# Mutating a nanobody against a Paenibacillus YmaF family protein

The starting design is a nanobody that sits across strands and neighbouring loops of its target, a YmaF family protein from Paenibacillus. Every structure and binding outcome here is computed, and none is measured.

Target sequence: MDKESAMPQQKVREQPAHAHFYRAVTSVSLGHSHILEFYVYPANGDAYDGHQHNYQGHTMVNRGHFHRVIGTTGPAIPLPDGSHIHEVYDRVDDEPFSFQGGYYSTETGIPRHEHTFEGPTGPGIGYWPPGW

Starting nanobody: QVQLQESGGGLVQAGGSLRLSCAASGSTDSIHQMGWYRQAPGKQRELVAAINNRGRAFYANSVKGRFTISRDNAANTVYLQMNSLKPEDTAVYYCNVFVITRDLGFEDYWGQGTQVTVSS

Structure prediction before any mutation:
Amino acid sequence: MDKESAMPQQKVREQPAHAHFYRAVTSVSLGHSHILEFYVYPANGDAYDGHQHNYQGHTMVNRGHFHRVIGTTGPAIPLPDGSHIHEVYDRVDDEPFSFQGGYYSTETGIPRHEHTFEGPTGPGIGYWPPGW
Amino acid sequence: QVQLQESGGGLVQAGGSLRLSCAASGSTDSIHQMGWYRQAPGKQRELVAAINNRGRAFYANSVKGRFTISRDNAANTVYLQMNSLKPEDTAVYYCNVFVITRDLGFEDYWGQGTQVTVSS
């Protein structure tokens, strides 16, 4: 499924495609946390239409492992300057992974555990120019 | 493979209340988020409210404080309590279920829609 099929399906020129950067430190679990940085998938939208963005990524490595993340943001929240942000509030996949020479696999030496993450995205980036 | 059964729409006077419900059946273990979108004539479909599998609710600014979304996980059912209804809430309301598949794809399932009409 692409994000446009689930959300506005129309090609609306006043709702240009864009993305947001997200950065957070996860909650502490088993005595550690992870840094999480990703761009959300592009979506068509503006500050007032309540659109959401899907995301997928993984945490940075800490203590020999990382976690995958996958989900969707909250709706657009307009800011006074005309830009917008989105709330993120979710948890990582509980399976720990480590990189193995070009691949990754379950890190069997670390028990399954969760971390939560929350906070806003940055403002929208990558908008189509006006007049498309 | 998720099927949705919506109910609860209708005609109501401004200031009134309605409660929408949407029951999901089928392959429900992969549901990440359930929610409601609406579409008024001549407008684009917009998110009204959603609740994720951690219980976090998200609301459009236009409905905050008036609408409440809740979820019964045992019944795989989402509810939208719509209070203090206004004529601008008039729309077809669609239940949505957002699924993250085992191969890490995204899928959305949609109900057939239920009309909500708020008279002044």
């Amino acid at each position: 499924m692409d994000k446009e099929s689930a959300m506005p399906q129309q090609k609306v020129r006043e709702q240009p495609a864009h993305a947001h950067f997200y950065r957070a430190v996860t909650s502490v679990s088993l005595g550690h946390s992870h840094i999480l940085e990703f761009y959300v998938y592009p979506a068509n939208g503006d500050a007032y239409d309540g659109h959401q963005h899907n995301y997928q990524g993984h945490t940075m490595v800490n203590r020999g492992h990382f976690h995958r993340v996958i989900g969707t943001t909250g709706p657009a929240i307009p800011l006074p300057d005309g830009s917008h942000i989105h709330e993120v509030y979710d948890r990582v996949d509980d399976e720990p992974f480590s990189f193995q020479g070009g691949y990754y696999s379950t890190e069997t030496g670390i028990p399954r555990h969760e971390h939560t993450f929350e906070g806003p995205t940055g403002p929208g980036i990558g908008y189509w120019p006006p007049g498309w | 493979q998720v099927q949705l059964q919506e109910s609860g729409g209708g005609l109501v006077q401004a200031g009134g209340s309605l409660r929408l419900s949407c029951a999901a059946s089928g392959s429900t273990d992969s549901i990440h988020q359930m929610g409601w979108y609406r579409q008024a004539p001549g407008k684009q479909r917009e998110l009204v409210a959603a609740i994720n599998n951690r219980g976090r609710a998200f609301y459009a600014n236009s409905v905050k404080g008036r609408f409440t979304i809740s979820r019964d996980n045992a019944a795989n059912t989402v509810y939208l309590q719509m209070n203090s209804l206004k004529p601008e809430d008039t729309a077809v309301y669609y239940c949505n279920v957002f699924v993250i598949t085992r191969d890490l794809g995204f899928e959305d399932y949609w109900g057939q829609g239920t009309q909500v009409t708020v008279s002044s």

Numbering runs sequentially along each chain, without an antibody scheme. In the nanobody's CDR1, His32 lies against target Gly71 and hydrogen-bonds to target Asp90. In CDR2, Asn52, Arg54 and Arg56 meet the target stretch from Glu87 to Arg91, while Phe58 covers target Gly74, Pro75 and Glu87. CDR3 lays Phe98, Ile100, Leu104 and Phe106 over the area around target Ile70. Framework residues Tyr37 and Leu47 touch target Gln52.

Each step mutates the parent sequence, meaning the best design so far, and is compared with it. All mutations are in the nanobody.

## Step 1: Phe58Leu, Phe98Gly, Phe106Tyr

Problem: What happens when three phenylalanines become leucine, glycine and tyrosine?

Solution: Computed binding goes down, so the parent sequence stays. Phe58 loses the ring covering target Pro75, Phe98 loses the side chain touching target Asn54 and Thr72, and Phe106 gains a hydroxyl. Lost packing is a plausible cause, but the variant has no reliable pose to show it.

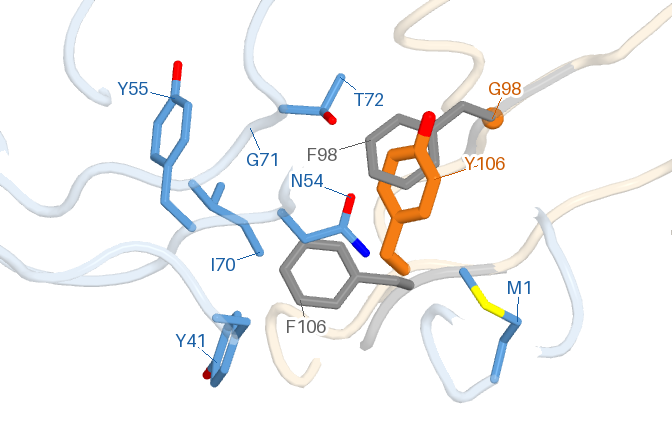
Phe106Tyr and Phe98Gly are overlaid on the parent pose near target Tyr41, Asn54, Ile70 and Thr72, with old side chains gray, new ones orange and target residues blue. In every panel, a dashed line is a polar contact in that particular model; the text follows the consensus of the predictions, so the two can differ.

## Step 2: Gln33Ser, Asn52Ser, Phe58Met

Problem: How do two serines and a flexible methionine fare in CDR1 and CDR2?

Solution: They are predicted to weaken binding and are dropped. In the parent sequence, Gln33 only grazes target Gln52 and Thr72, whereas Asn52 hydrogen-bonds to the backbone of target Tyr89. Serine may be too short for that bond, and methionine lacks the flat face of Phe58. The new contacts are uncertain.

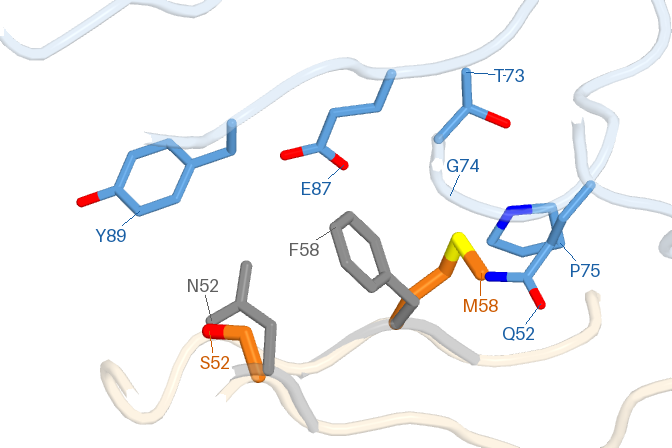
Phe58Met and Asn52Ser are overlaid on the parent pose beside target Pro75, Glu87 and Tyr89.

## Step 3: Gln33Leu, Arg56Leu

Problem: What if leucine replaces a polar residue in CDR1 and a charged one in CDR2?

Solution: The pair is predicted to be damaging and is not kept. Arg56 forms a salt bridge with target Glu87 and leans on target Tyr89. Leucine cannot pair with a charge, which may matter, although Leu33 could also contribute. No dependable pose emerges.

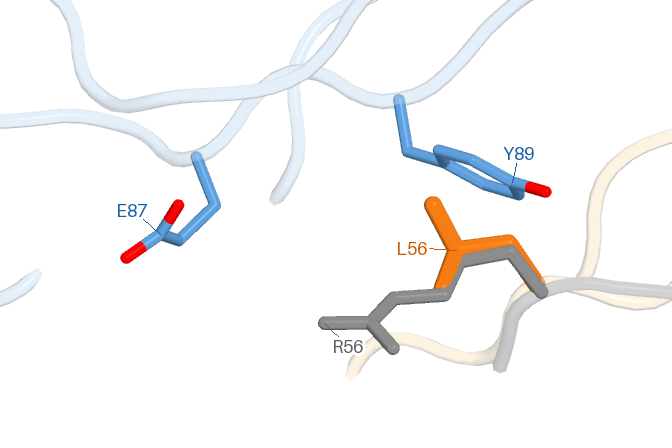
Arg56Leu appears with target Glu87 and Tyr89.

## Step 4: Arg54Phe

Problem: What follows when an aromatic ring replaces this CDR2 arginine?

Solution: Computed binding goes up, and Arg54Phe joins the parent sequence. Arg54 hydrogen-bonds to the backbone of target Asp90 and touches target Asp90, Arg91 and Thr116, but it holds a positive charge near that of Arg91. Phe54 gives up the bond and rests on target Tyr89, Asp90 and Arg91. Neutral packing and relief from repulsion probably outweigh the loss.

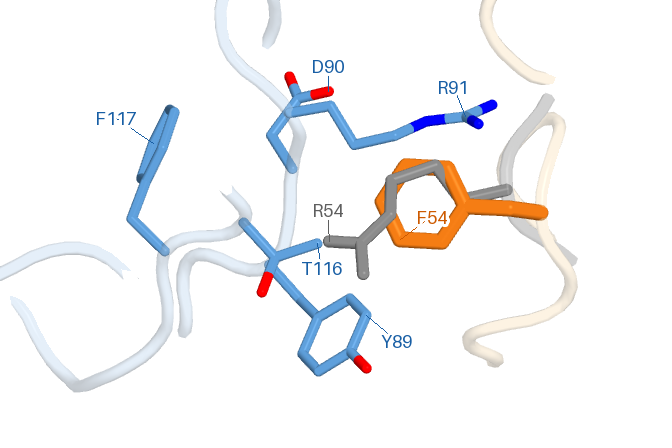
Arg54Phe is shown among target Tyr89, Asp90, Arg91 and Thr116.

## Step 5: Phe58Tyr, Phe98Tyr

Problem: What does adding a hydroxyl to each of these rings do?

Solution: It is predicted to weaken binding, leaving the parent sequence unchanged. Phe58 covers the target's Gly74 and Pro75, and Phe98 meets its Asn54 and Thr72. Tyrosine preserves both rings, and with no trustworthy pose, the contacts do not explain the decline.

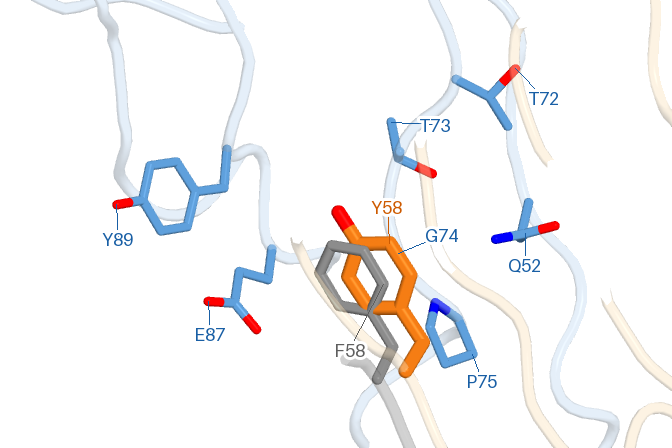
Phe58Tyr is drawn with target Gly74, Pro75 and Glu87.

## Step 6: Phe54Trp, Phe58Leu

Problem: How does CDR2 respond when one side chain grows and another shrinks?

Solution: Computed binding goes down sharply, and both mutations are discarded. Tryptophan may crowd the site Phe54 occupies on target Tyr89, Asp90 and Arg91, or leucine may cover target Pro75 poorly. The variant cannot be placed reliably, and the causes remain entangled.

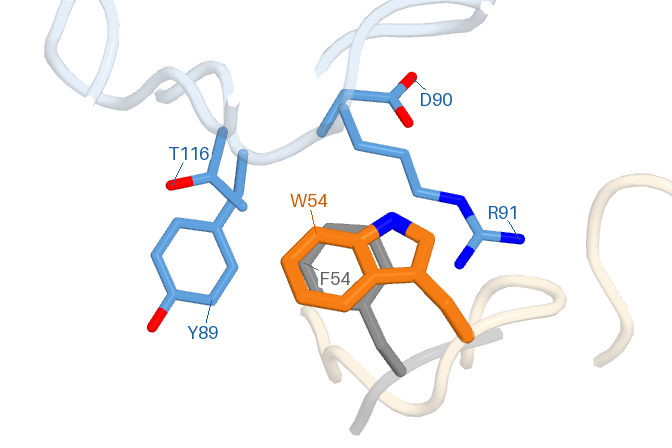
Phe54Trp appears beside target Tyr89, Asp90 and Arg91.

## Step 7: Gln33Ser, Phe54Leu, Leu104Glu

Problem: What comes of two smaller side chains and a new negative charge in CDR3?

Solution: The combination is predicted to be advantageous, and all three mutations carry forward. Where Leu104 simply touches target Ile70, Glu104 keeps that contact and adds a hydrogen bond to target Gln56 and a salt bridge to target Arg68. Leu54 meets the same residues as Phe54. Ser33 only brushes target Thr72, losing the hydrogen bond that Gln33 makes to target Gln52 in the parent sequence. Glutamate's new partners offer a plausible explanation, but its effect is not isolated.

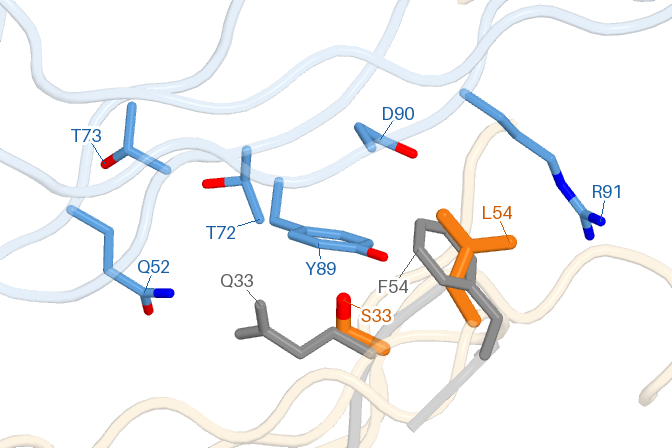
Phe54Leu and Gln33Ser are shown with target Gln52, Thr72, Tyr89, Asp90 and Arg91.

## Step 8: Phe58Met

Problem: What does methionine do here as the only mutation?

Solution: It is predicted to weaken binding greatly, so Phe58 stays. The ring spans target Gly74, Pro75 and Glu87, while methionine yields no convincing pose. Glycine leaves backbone exposed and proline often stacks against aromatic faces, so this patch probably favors a flat ring.

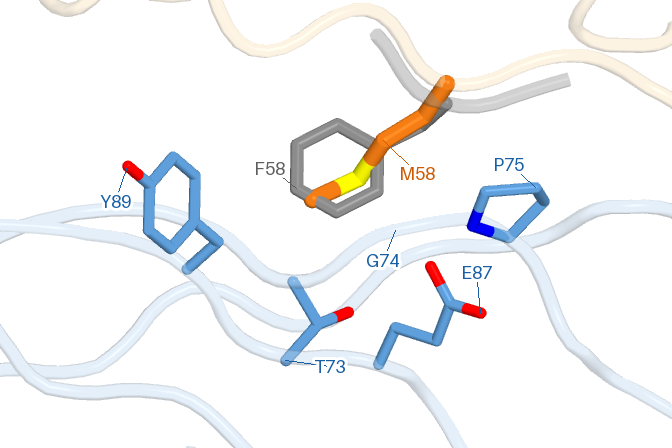
Phe58Met is drawn near target Gly74, Pro75 and Glu87.

## Step 9: Leu54Asn, Phe58Lys

Problem: Suppose an amide and a positive charge replace two hydrophobic CDR2 residues: what then?

Solution: Computed binding goes far down, and neither is retained. Lysine might in principle pair with target Glu87, but no credible pose supports that. The variant probably sacrifices the packing of Phe58 on target Pro75, and perhaps that of Leu54 on target Tyr89.

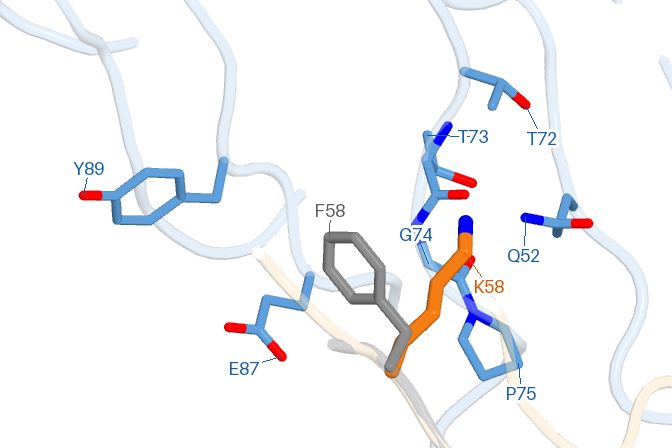
Phe58Lys is overlaid on the parent pose near target Gly74, Pro75 and Glu87.

## Step 10: Leu54Asp, Phe58Ile, Glu104Tyr

Problem: What if CDR2 takes an acid and an isoleucine while CDR3 trades an acid for a ring?

Solution: This set is predicted to be severely damaging and is left behind. Tyr104 cannot reproduce the salt bridge to target Arg68, and Ile58 removes the ring over target Pro75. Any attraction between Asp54 and target Arg91 seems insufficient, though the binding geometry is unresolved.

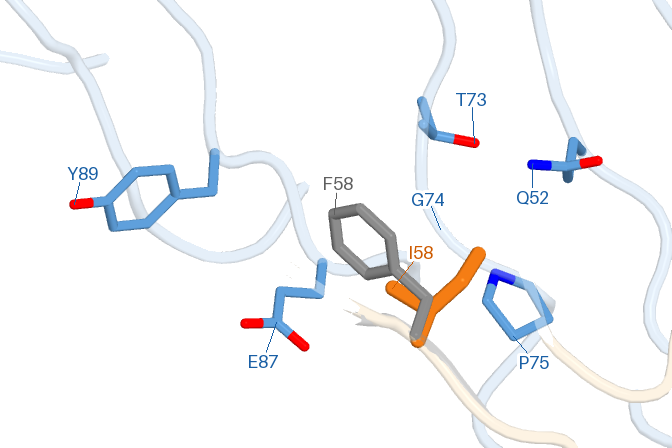
Phe58Ile is superimposed on the parent pose beside target Gly74, Pro75 and Glu87.

## Step 11: Leu54Pro, Arg56Gln, Phe58Ser

Problem: How do proline, glutamine and serine behave together in CDR2?

Solution: Computed binding goes down steeply, and the parent sequence stands. There, Arg56 touches target Tyr89 and forms salt bridges with target Glu87 and Glu118, which neutral glutamine cannot do. Serine offers little of the surface of Phe58, and proline may distort the loop. Without a firm pose, any of these could contribute.

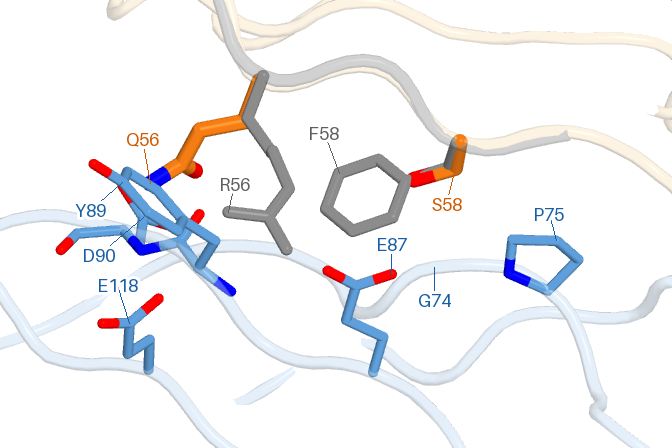
Phe58Ser and Arg56Gln are overlaid on the parent pose with target Pro75, Glu87, Tyr89 and Glu118.

## Step 12: Phe58Ile

Problem: How does a branched hydrophobic side chain compare with the ring?

Solution: Isoleucine is predicted to weaken binding markedly and is rejected. The fit of Phe58 over target Gly74, Pro75 and Glu87 gives way to an uncertain pose. Together with Phe58Met, this suggests that hydrophobicity alone is insufficient and shape matters.

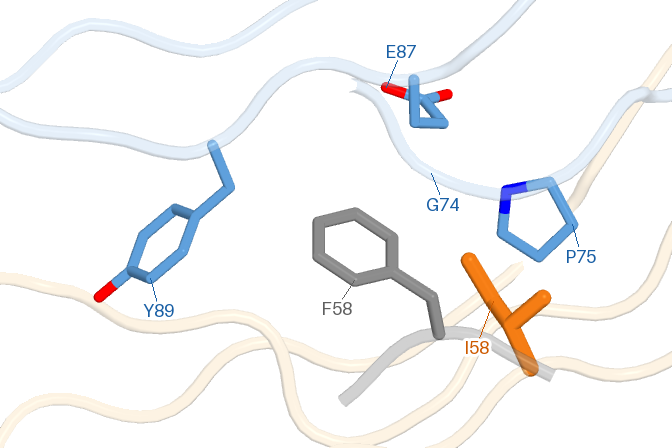
Phe58Ile appears with target Gly74, Pro75, Glu87 and Tyr89.

## Step 13: His32Asn

Problem: What happens when one hydrogen-bonding side chain replaces another in CDR1?

Solution: The mutation is predicted to be highly damaging, so His32 remains. Histidine both rests on target Gly71 and bonds to target Asp90. The shorter asparagine may be unable to do both, although its contacts cannot be assigned.

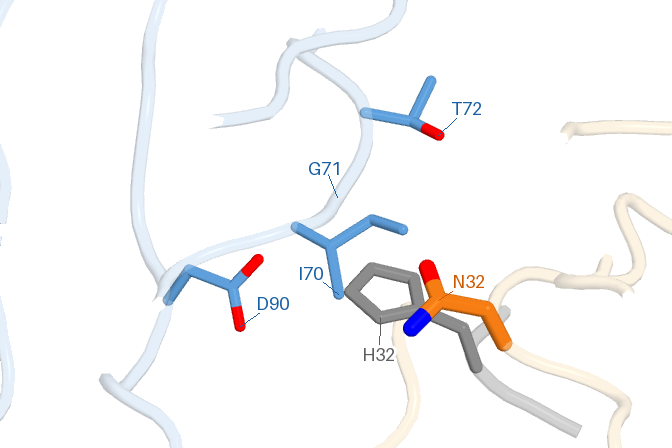
His32Asn is shown beside target Ile70, Gly71, Thr72 and Asp90.

## Step 14: Phe58Tyr, Phe98Tyr

Problem: What do these two tyrosines do in the current parent sequence?

Solution: They are predicted to strengthen binding greatly, and both carry forward. Tyr58 keeps the contacts with target Gly74, Pro75 and Glu87. Tyr98 keeps target Thr72 but exchanges target Asn54 for Gln52. The pose shifts: Ser33 gains a hydrogen bond to target Gln52, and both His32 and Ser33 settle against target Thr72. Meanwhile, framework Tyr37 and Leu47 lose their contacts with target Gln52.

The same pair lowers computed binding in step 5, before Gln33Ser, Phe54Leu and Leu104Glu are present. Perhaps the smaller Ser33 leaves room for the shift, but no variant tests that alone.

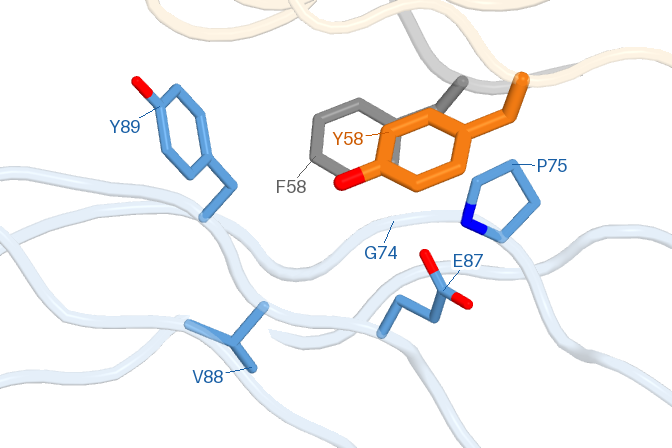
Phe58Tyr is drawn among target Gly74, Pro75, Glu87 and Tyr89.

## Step 15: Tyr58Asn, Asn96Gln

Problem: What results from a small amide in CDR2 and a longer one in CDR3?

Solution: Computed binding goes down heavily, and the pair is set aside. Asn96 scarcely reaches target Gln52, whereas Tyr58 covers the patch around target Pro75. Ring loss would fit the earlier steps, but no reliable pose emerges, and Gln96 may contribute.

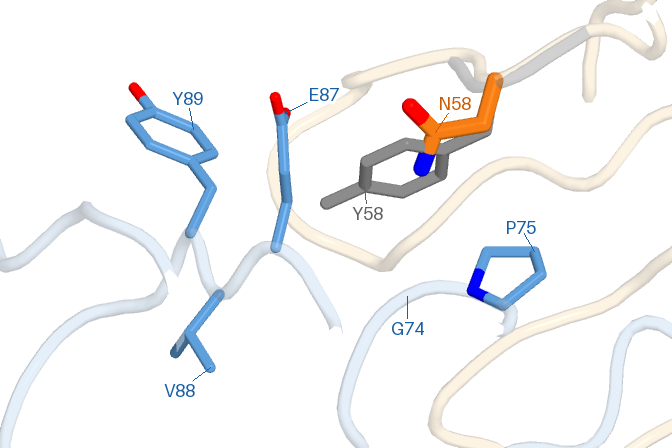
Tyr58Asn is overlaid on the parent pose near target Gly74, Pro75 and Glu87.

## Step 16: Ser33Asp, Arg56Asn, Phe106Tyr

Problem: What if CDR1 gains an acid, CDR2 loses a positive charge and CDR3 gains a hydroxyl?

Solution: The trio is predicted to be very damaging and is not adopted. Asp33 puts a charge where serine fits against target Gln52 and Thr72. Asn56 cannot keep the salt bridge to target Glu118, and Tyr106 adds polarity where phenylalanine meets target Tyr41, Asn54 and Ile70. With the pose undetermined, each remains a possible cause.

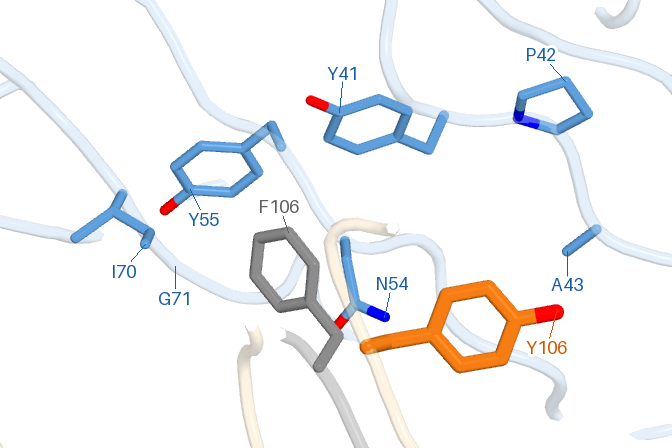
Phe106Tyr is superimposed on the parent pose beside target Tyr41, Asn54 and Ile70.

## The resulting design

The best design comes from step 14, with computed binding far above that of the start. It carries Gln33Ser, Arg54Leu, Phe58Tyr, Phe98Tyr and Leu104Glu, and its interface is predicted with confidence.

Final nanobody: QVQLQESGGGLVQAGGSLRLSCAASGSTDSIHSMGWYRQAPGKQRELVAAINNLGRAYYANSVKGRFTISRDNAANTVYLQMNSLKPEDTAVYYCNVYVITRDEGFEDYWGQGTQVTVSS

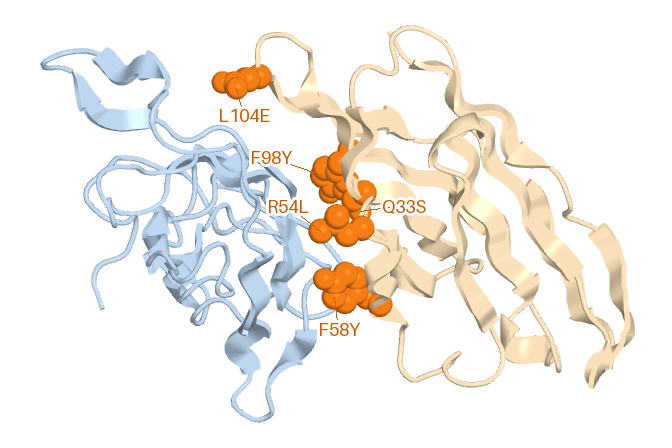
The whole final complex shows the target in pale blue and the nanobody in pale orange, with side chains that differ from the start as orange spheres.

## What this target wants from a binder

The clearest lessons come from single mutations. The predictions favor an aromatic ring at nanobody position 58 over target Gly74 and Pro75, and histidine at position 32 beside target Gly71 and Asp90. At position 54, near target Arg91, they favor a neutral hydrophobic residue over arginine: phenylalanine helps alone, and leucine keeps its contacts.

Grouped mutations give less direct support for Glu104 facing target Arg68 and Gln56, Arg56 facing target Glu87 or Glu118, and a small Ser33 with an aromatic Tyr98 at target Gln52 and Thr72. The modelled interface also retains Asn52 on the backbone of target Tyr89, and hydrophobic Ile100 and Phe106 on target Ile70.

The predictions argue against nonaromatic residues at position 58, asparagine at 32, positive charge at 54 and, more tentatively, removing the charge at 56. They favor the tyrosine pair at 58 and 98 only in the background containing Ser33, Leu54 and Glu104, so those residues are best kept together.